The target is a bacterial DUF2924 domain-containing protein.

Target sequence: MIETHQGRKMMTHSEAVRMVRGKRNAERRKVGNNTYAEILSDGSVGIMLHSTYVVKIHEDGTYTLNSGGWQTLTTKDRINQYSPRYVFQKNYEWFVKINDKPYPFLDGMVVS

Starting antibody Fv, numbered sequentially along each chain: VH: EVQLQQSGPELVKPGASVKMSCKASGYIFTNYAMHWVKQKPGQGLEWIGYILPKVGLAKYNEKFKGKATLTSDKSSSTAYMELSSLASEDSAVYYCARFKNQGGLAYWGQGTLVTVSA VL: NIMMTQSPSSLAVSAGEKVTMSCKSSQSRRLAEVLKRSLAWYQQKPGQSPKLLIYWASKRDSGVPDRFTGSGSGTDFTLTISSVQAEDLAVYYCHQHLRGTTFGGGTKLEIK

Computed backbone of the complex, before any changes:
């Protein structure tokens, strides 16, 4: 059996656009502490923690992950809320679990 | 191979409208925004806006609201831009372009020349 | 809107020389990391469509020769051509897509 991010159902691009827009057709929406979802100028939906887009949700069903250079517990938590793949720490380094196999976390990596 | 094929040049009179097309191939059309960019002769690049074909949402540079209308046809994988109330400052080459997910407008059409002439 | 200011507006050099051109953003330094992730460079040869050279401020697009180097941080970015070739005759544009989408005014490169 291939495990994904604990079987969580991830927000798609279309769902993210609808969530941000709501009834008021907004382009930006607070989704948590210091955390906003925003319809970006490249057409993706970005999840911004403070001043860093930690996840970009793409129309093609892929996701771009980014720590912004700070691999903190808060950043990892926000990435894991929106990433289809689980980010975890081992030996002071971040990894992404894909099909039960760990890969090094790299800023800008694209997962599905 | 991603390709963006634009419609041919247009010669139009002031006050008229023009609708140009950008036919996409080599990728799933509804998976990416289609962007439009203006370039006046001998001048720089100016972003107009994009259309999200899957959801039908268009987003515009404020400068082009009321001038440009962006639409698409999913069945033909074609994006459209209509320019209204044409004037001499609308004479330009108009490009369609697509981002790659990492960033940057990696794919460009060949451009559509619009000439507004009295 | 975010302004992108390029300098110089034009220059002429001999083949084999090193060229450096500048792109400065009016965006707040608070968003410097996000700006780097949205910063790109394009080459437009006479009569052609723009061609992506650099994305994420410093990553070369596929097939771009290694003589093209993007660098910079904060709000100041540079494109360097280490040994200019005759075929590099073009206008070079920087571009950000953080908040809205803005191109710089361009730097025209001529070869003596």
């Amino acid at each position: 059996m291939i495990e994904t991010h604990q079987g969580r159902k991830m927000m798609t691009h279309s769902e993210a656009v609808r969530m941000v827009r709501g009834k008021r057709n907004a382009e930006r929406r607070k989704v948590g502490n210091n955390t906003y979802a925003e319809i970006l100028s490249d057409g993706s939906v970005g999840i911004m923690l403070h001043s860093t887009y930690v996840v970009k949700i793409h129309e093609d069903g892929t996701y771009t992950l980014n720590s912004g250079g700070w691999q903190t517990l808060t950043t990892k938590d926000r990435i894991n809320q929106y990433s289809p793949r689980y980010v975890f720490q081992k030996n002071y380094e971040w990894f992404v679990k894909i099909n039960d196999k760990p890969y090094p976390f790299l800023d800008g990596m694209v997962v599905s | 191979e991603v390709q963006l094929q634009q419609s041919g040049p247009e010669l139009v009179k002031p006050g008229a409208s023009v609708k140009m097309s950008c036919k996409a191939s080599g990728y799933i059309f509804t998976n990416y925004a289609m962007h439009w960019v203006k370039q006046k002769p001998g001048q720089g690049l100016e972003w107009i806006g994009y259309i999200l074909p899957k959801v039908g949402l268009a987003k515009y540079n404020e400068k082009f609201k009321g001038k440009a209308t962006l639409t698409s046809d999913k069945s033909s994988s074609t994006a459209y831009m209509e320019l209204s109330s044409l004037a001499s400052e609308d004479s330009a080459v108009y490009y369609c372009a697509r981002f790659k997910n990492q960033g940057g407008l990696a794919y460009w059409g060949q451009g559509t020349l619009v000439t507004v002439s009295a | 809107n975010i302004m992108m200011t390029q300098s110089p507006s034009s220059l002429a050099v001999s083949a084999g020389e090193k060229v450096t051109m500048s792109c400065k953003s009016s965006q707040s330094r608070r968003l410097a990391e996000v700006l780097k992730r949205s910063l790109a460079w394009y080459q437009q040869k006479p009569g052609q469509s723009p061609k992506l050279l650099i994305y994420w401020a410093s990553k070369r697009d596929s097939g771009v020769p290694d003589r093209f180097t993007g660098s910079g941080s904060g709000t100041d970015f540079t494109l360097t051509i280490s040994s200019v070739q005759a075929e590099d005759l073009a206008v070079y544009y920087c571009h950000q897509h953080l908040r809205g989408t803005t191109f710089g005014g361009g730097t025209k490169l001529e070869i003596k």

All structures and changes in binding described here come from prediction, not from measurement.

The first mutant, G to P at position 100 of VL, is predicted to weaken binding relative to the starting design. The backbone of G100, in CDR-L3, forms a hydrogen bond with the target's S41, whereas the mutant cannot be placed on the target with confidence. Proline has no amide hydrogen and restricts the backbone, and either property could disturb this bond. The starting design remains the reference, the best design so far.

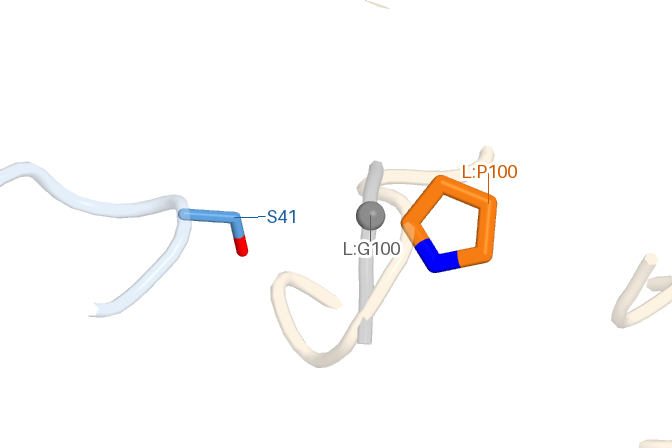
G to P at VL position 100 beside target S41, with the old residue in gray, the new one in orange and the target in blue. Dashes in these pictures mark polar contacts in a single prediction; only those that persist from model to model count as bonds in the text.

Changing Y to T at position 50 of VH is computed to be unfavorable. Y50, in CDR-H2, hydrogen-bonds to the backbone of target L40 and rests against S41 and G43. The mutant yields no reliable complex. Threonine retains a hydroxyl group but is probably too short to reach the same backbone, and the mutation is dropped.

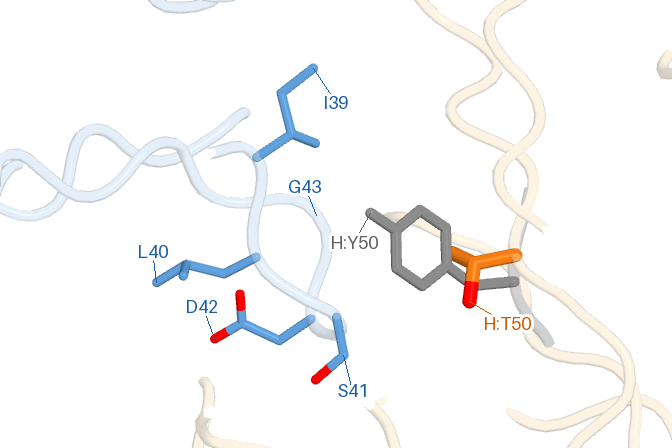
Y to T at VH position 50, with target residues I39 to G43.

Y to Q at the same position is predicted to be very harmful, and the binding mode is again uncertain. Glutamine is longer than threonine and can also form hydrogen bonds, so polarity alone seems insufficient. Both substitutes lack the flat, rigid ring that plausibly covers target S41 and G43 while positioning the hydroxyl. Y50 stays.

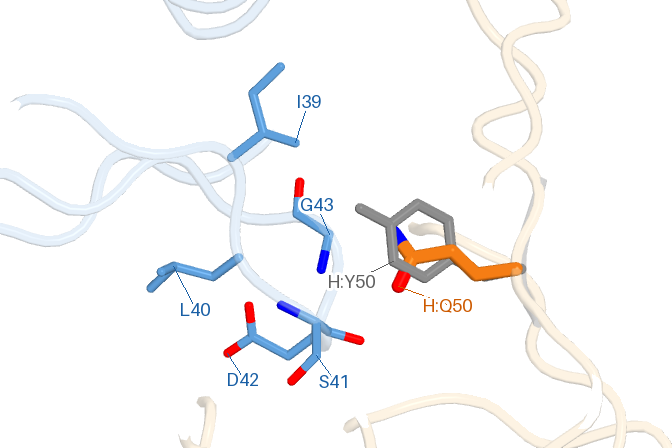
Y to Q at VH position 50, laid onto the earlier design's pose, with target residues I39 to G43.

The next mutant combines T to N at position 30 and H to L at position 35 of VH with R to N at position 99 of VL. By the model, it is much less likely to bind. In the reference, VH T30 only grazes target E59, VH H35 lies against D42, and VL R99 forms a salt bridge with E38 despite the nearby positive charge of R28. Losing that bridge, or placing leucine beside an aspartate, could be costly, but with no dependable structure and three simultaneous mutations the cause is unresolved. None is retained.

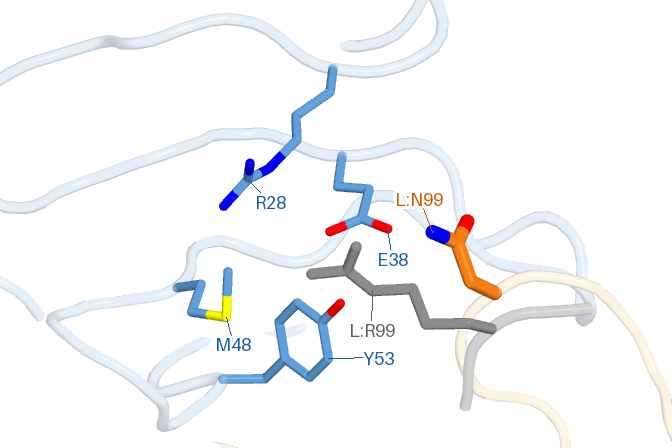
R to N at VL position 99, with target R28, E38, M48 and Y53.

P to A at position 53 of VH, together with V to Y at position 34 of VL, is predicted to impair binding severely. VH P53 makes only marginal contact with target E59, while VL V34 sits against target Y53. The model finds no convincing arrangement for the mutant. Alanine may loosen CDR-H2, or tyrosine may crowd the target's ring, and the reference is unchanged.

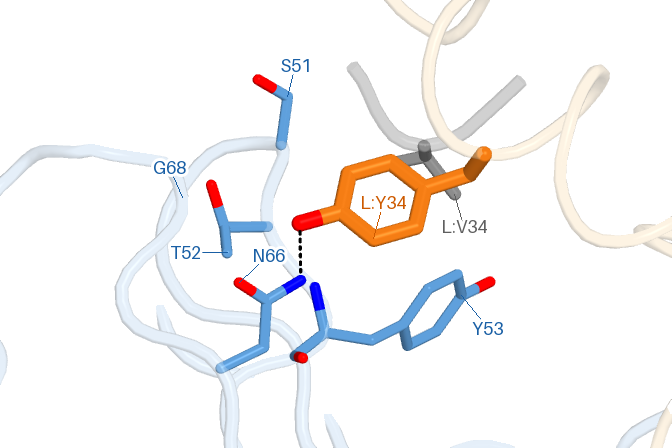
V to Y at VL position 34, with target S51, T52, Y53, N66 and G68.

V to L at position 55 of VH is predicted to strengthen binding. Valine at this CDR-H2 position touches S14 in a target helix. Leucine keeps that contact and also reaches V17, about one turn further along, so the benefit probably comes from burying more nonpolar surface. This mutant becomes the reference.

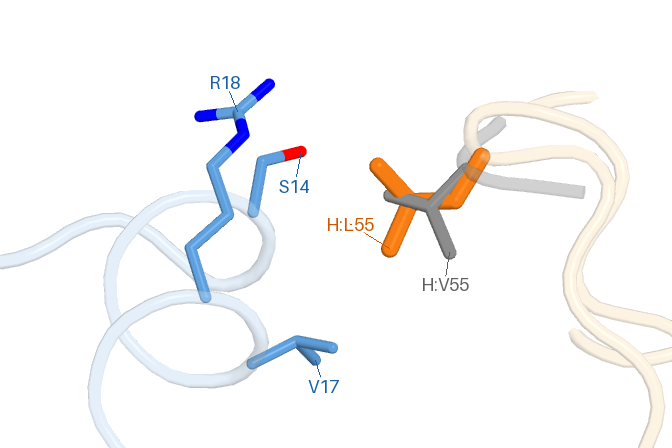
V to L at VH position 55, with target S14, V17 and R18.

Pairing L to D at position 52 with L to Y at position 55, both in VH, is computed to be strongly unfavorable. In the reference, L52 leans on target E59 and L55 on S14 and V17; the mutant's placement is unclear. Aspartate would bring a negative charge near E59, and tyrosine may be too bulky for the helix surface. Their effects cannot be separated, and both leucines are kept.

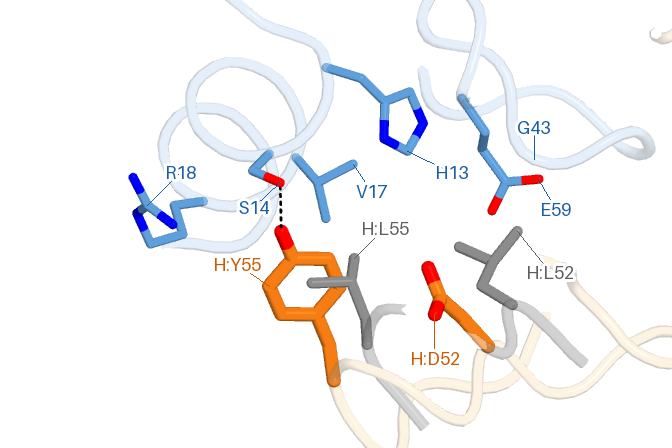
L to D at VH position 52 and L to Y at VH position 55, with target H13, S14, V17, R18, G43 and E59.

On its own, L to A at position 52 of VH is predicted to weaken binding greatly. The leucine's contact with target E59 gives way to an uncertain complex. Since alanine adds no charge, the likely problem is the loss of side-chain volume, and the mutation is discarded.

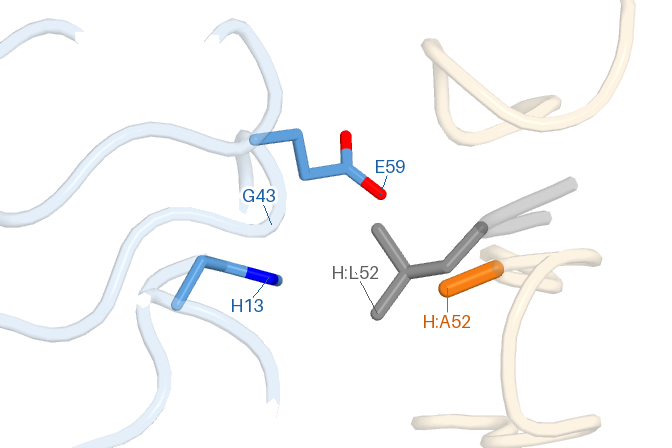
L to A at VH position 52, with target H13, G43 and E59.

A mutant carrying Q to Y at position 102 of VH and R to H at position 37 of VL is far less likely to bind, by the model. VH Q102 just brushes target V110, and VL R37 forms a salt bridge with target D107. No trustworthy structure emerges for the mutant. The tyrosine may not fit, and the shorter, mostly neutral histidine is unlikely to preserve the bridge, but neither mutation is isolated. Neither is carried forward.

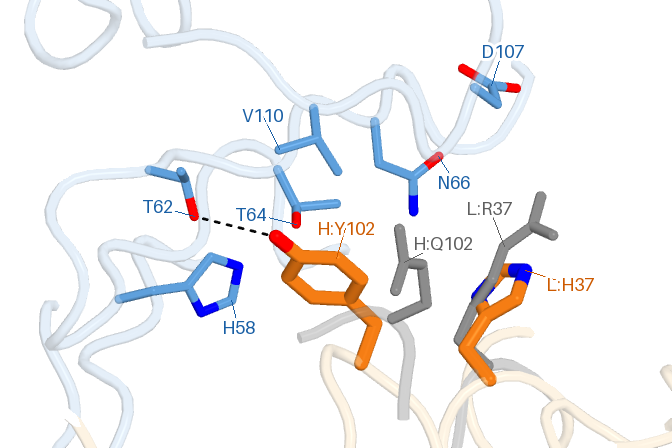
Q to Y at VH position 102 and R to H at VL position 37, with target H58, T62, T64, N66, D107 and V110.

L to I at position 52 of VH is predicted to be very harmful. Where leucine meets target E59, the isoleucine mutant has no well-defined binding mode. The two residues share size and hydrophobicity, but isoleucine branches closer to the backbone. Taken with alanine and aspartate, this suggests a need for leucine's particular shape, though the contacts do not show why. L52 is retained.

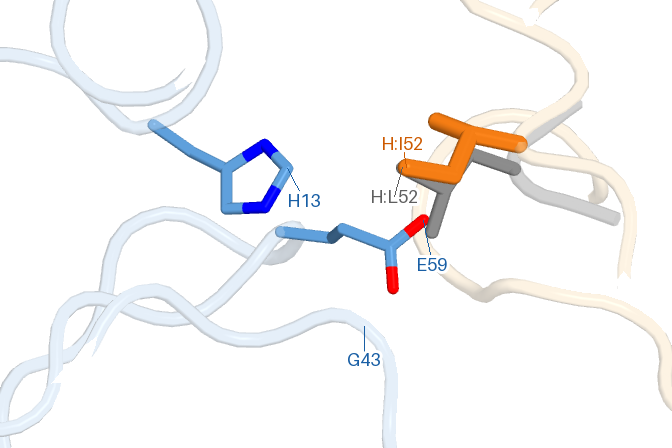
L to I at VH position 52, with target H13, G43 and E59.

N to T at position 101 of VH, combined with L to F at position 31 of VL, is predicted to improve binding. In CDR-H3, threonine preserves the asparagine's contact with target H58 and its hydrogen bond to D60, but gives up the bond to T62. In CDR-L1, phenylalanine keeps the contact with target S51 and adds M48, whose sulfur-containing side chain is a good partner for an aromatic ring. VL E33 also gains a hydrogen bond to target N66. The credit cannot be divided, and both mutations enter the reference.

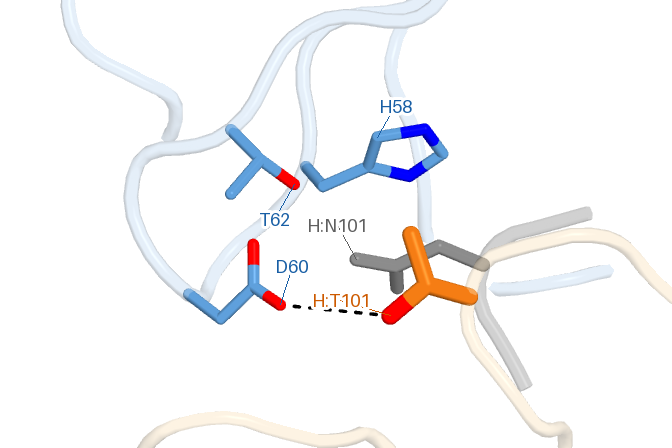
N to T at VH position 101, with target H58, D60 and T62.

E to D at position 33 of VL is predicted to be helpful. The shorter side chain still hydrogen-bonds to target N66 but no longer touches G68, and elsewhere VL L98 comes into contact with target L40. Aspartate may make the same bond with less flexibility to lose, although the contacts offer no clear explanation. The reference now includes D33.

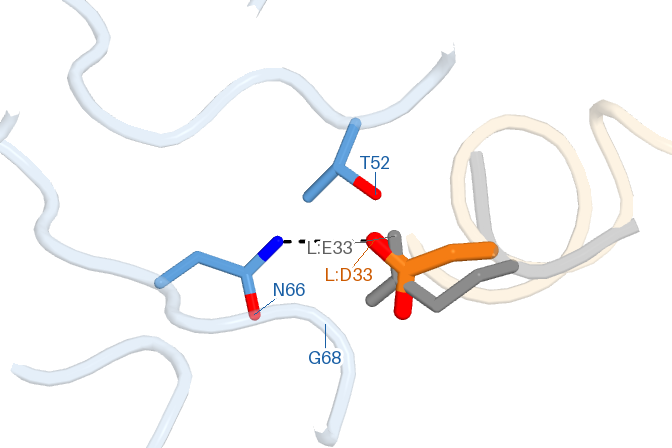
E to D at VL position 33, with target T52, N66 and G68.

The next mutant has Q to N at position 102 of VH, with V to A at position 34 and G to V at position 100 of VL, and is computed to be favorable. VH Q102 has no persistent contact, whereas N102 hydrogen-bonds to target T64 and the backbone of G108 and nestles against T64 and V110. VL A34 maintains the contact with target Y53. VL G100 only skims target S41 in the reference, but V100, which unlike proline has an amide hydrogen, forms a backbone hydrogen bond with it. The backbones of VL L98 and T101 also gain bonds to S41, while L98 loses contact with target L40 and Y53. The added hydrogen bonds plausibly outweigh these losses, though no single mutation can be credited. All three join the reference.

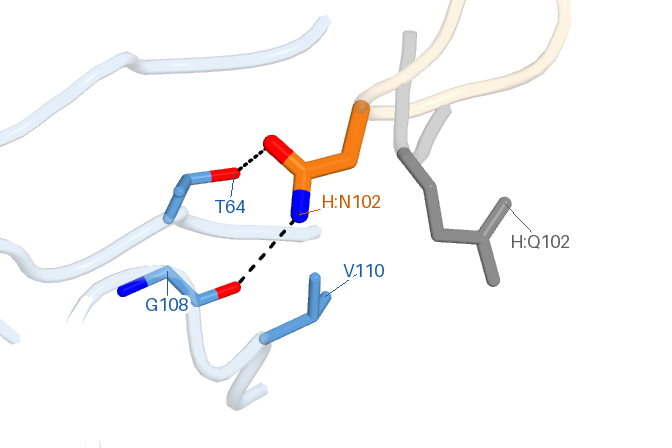
Q to N at VH position 102, with target T64, G108 and V110.

R to A at position 37 of VL is predicted to be harmless, leaving binding about the same. In this reference, R37 touches and hydrogen-bonds to target N66, and alanine makes no lasting contact. Meanwhile VL W56 meets N66 and VL D33 meets target G68, which may compensate. The arginine thus appears dispensable in this background, but without a gain the reference stands.

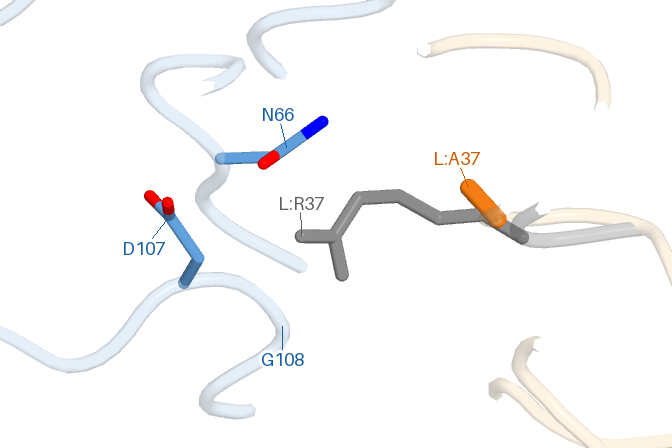
R to A at VL position 37, with target N66, D107 and G108.

The best design therefore differs from the start by L55, T101 and N102 in VH and by F31, D33, A34 and V100 in VL. It is predicted to bind much more strongly than the starting design, and its interface is modelled with confidence.

Final sequence: VH: EVQLQQSGPELVKPGASVKMSCKASGYIFTNYAMHWVKQKPGQGLEWIGYILPKLGLAKYNEKFKGKATLTSDKSSSTAYMELSSLASEDSAVYYCARFKTNGGLAYWGQGTLVTVSA VL: NIMMTQSPSSLAVSAGEKVTMSCKSSQSRRFADALKRSLAWYQQKPGQSPKLLIYWASKRDSGVPDRFTGSGSGTDFTLTISSVQAEDLAVYYCHQHLRVTTFGGGTKLEIK

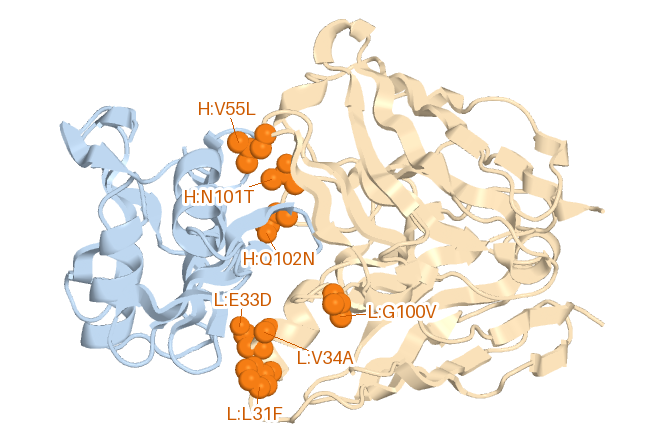
The whole final complex, with the target in pale blue, the binder in pale orange and the side chains that differ from the start as orange spheres.

The predictions favor a binder that surrounds the target's L40 to G43 segment, with tyrosine at VH 50 and a CDR-L3 backbone free to hydrogen-bond to S41. They favor leucine at VH 52, which lies against target H13 in the final complex, and leucine at VH 55 to reach S14 and V17. Compact polar side chains appear to suit VH 101 and 102, beside target D60 and T64, and aspartate suits VL 33, beside N66. An aromatic ring at VL 31 against target M48 and a small residue at VL 34 against Y53 also fit, although these, like the CDR-H3 mutations, are supported only in combination.

The predictions disfavor proline at VL 100, threonine or glutamine at VH 50, and alanine or even isoleucine at VH 52. More tentatively, since they appear only alongside other mutations, they argue against aspartate at VH 52, tyrosine at VH 55, VH 102 or VL 34, and the replacement of VH H35 or VL R99, which face the target's acidic D42 and E38.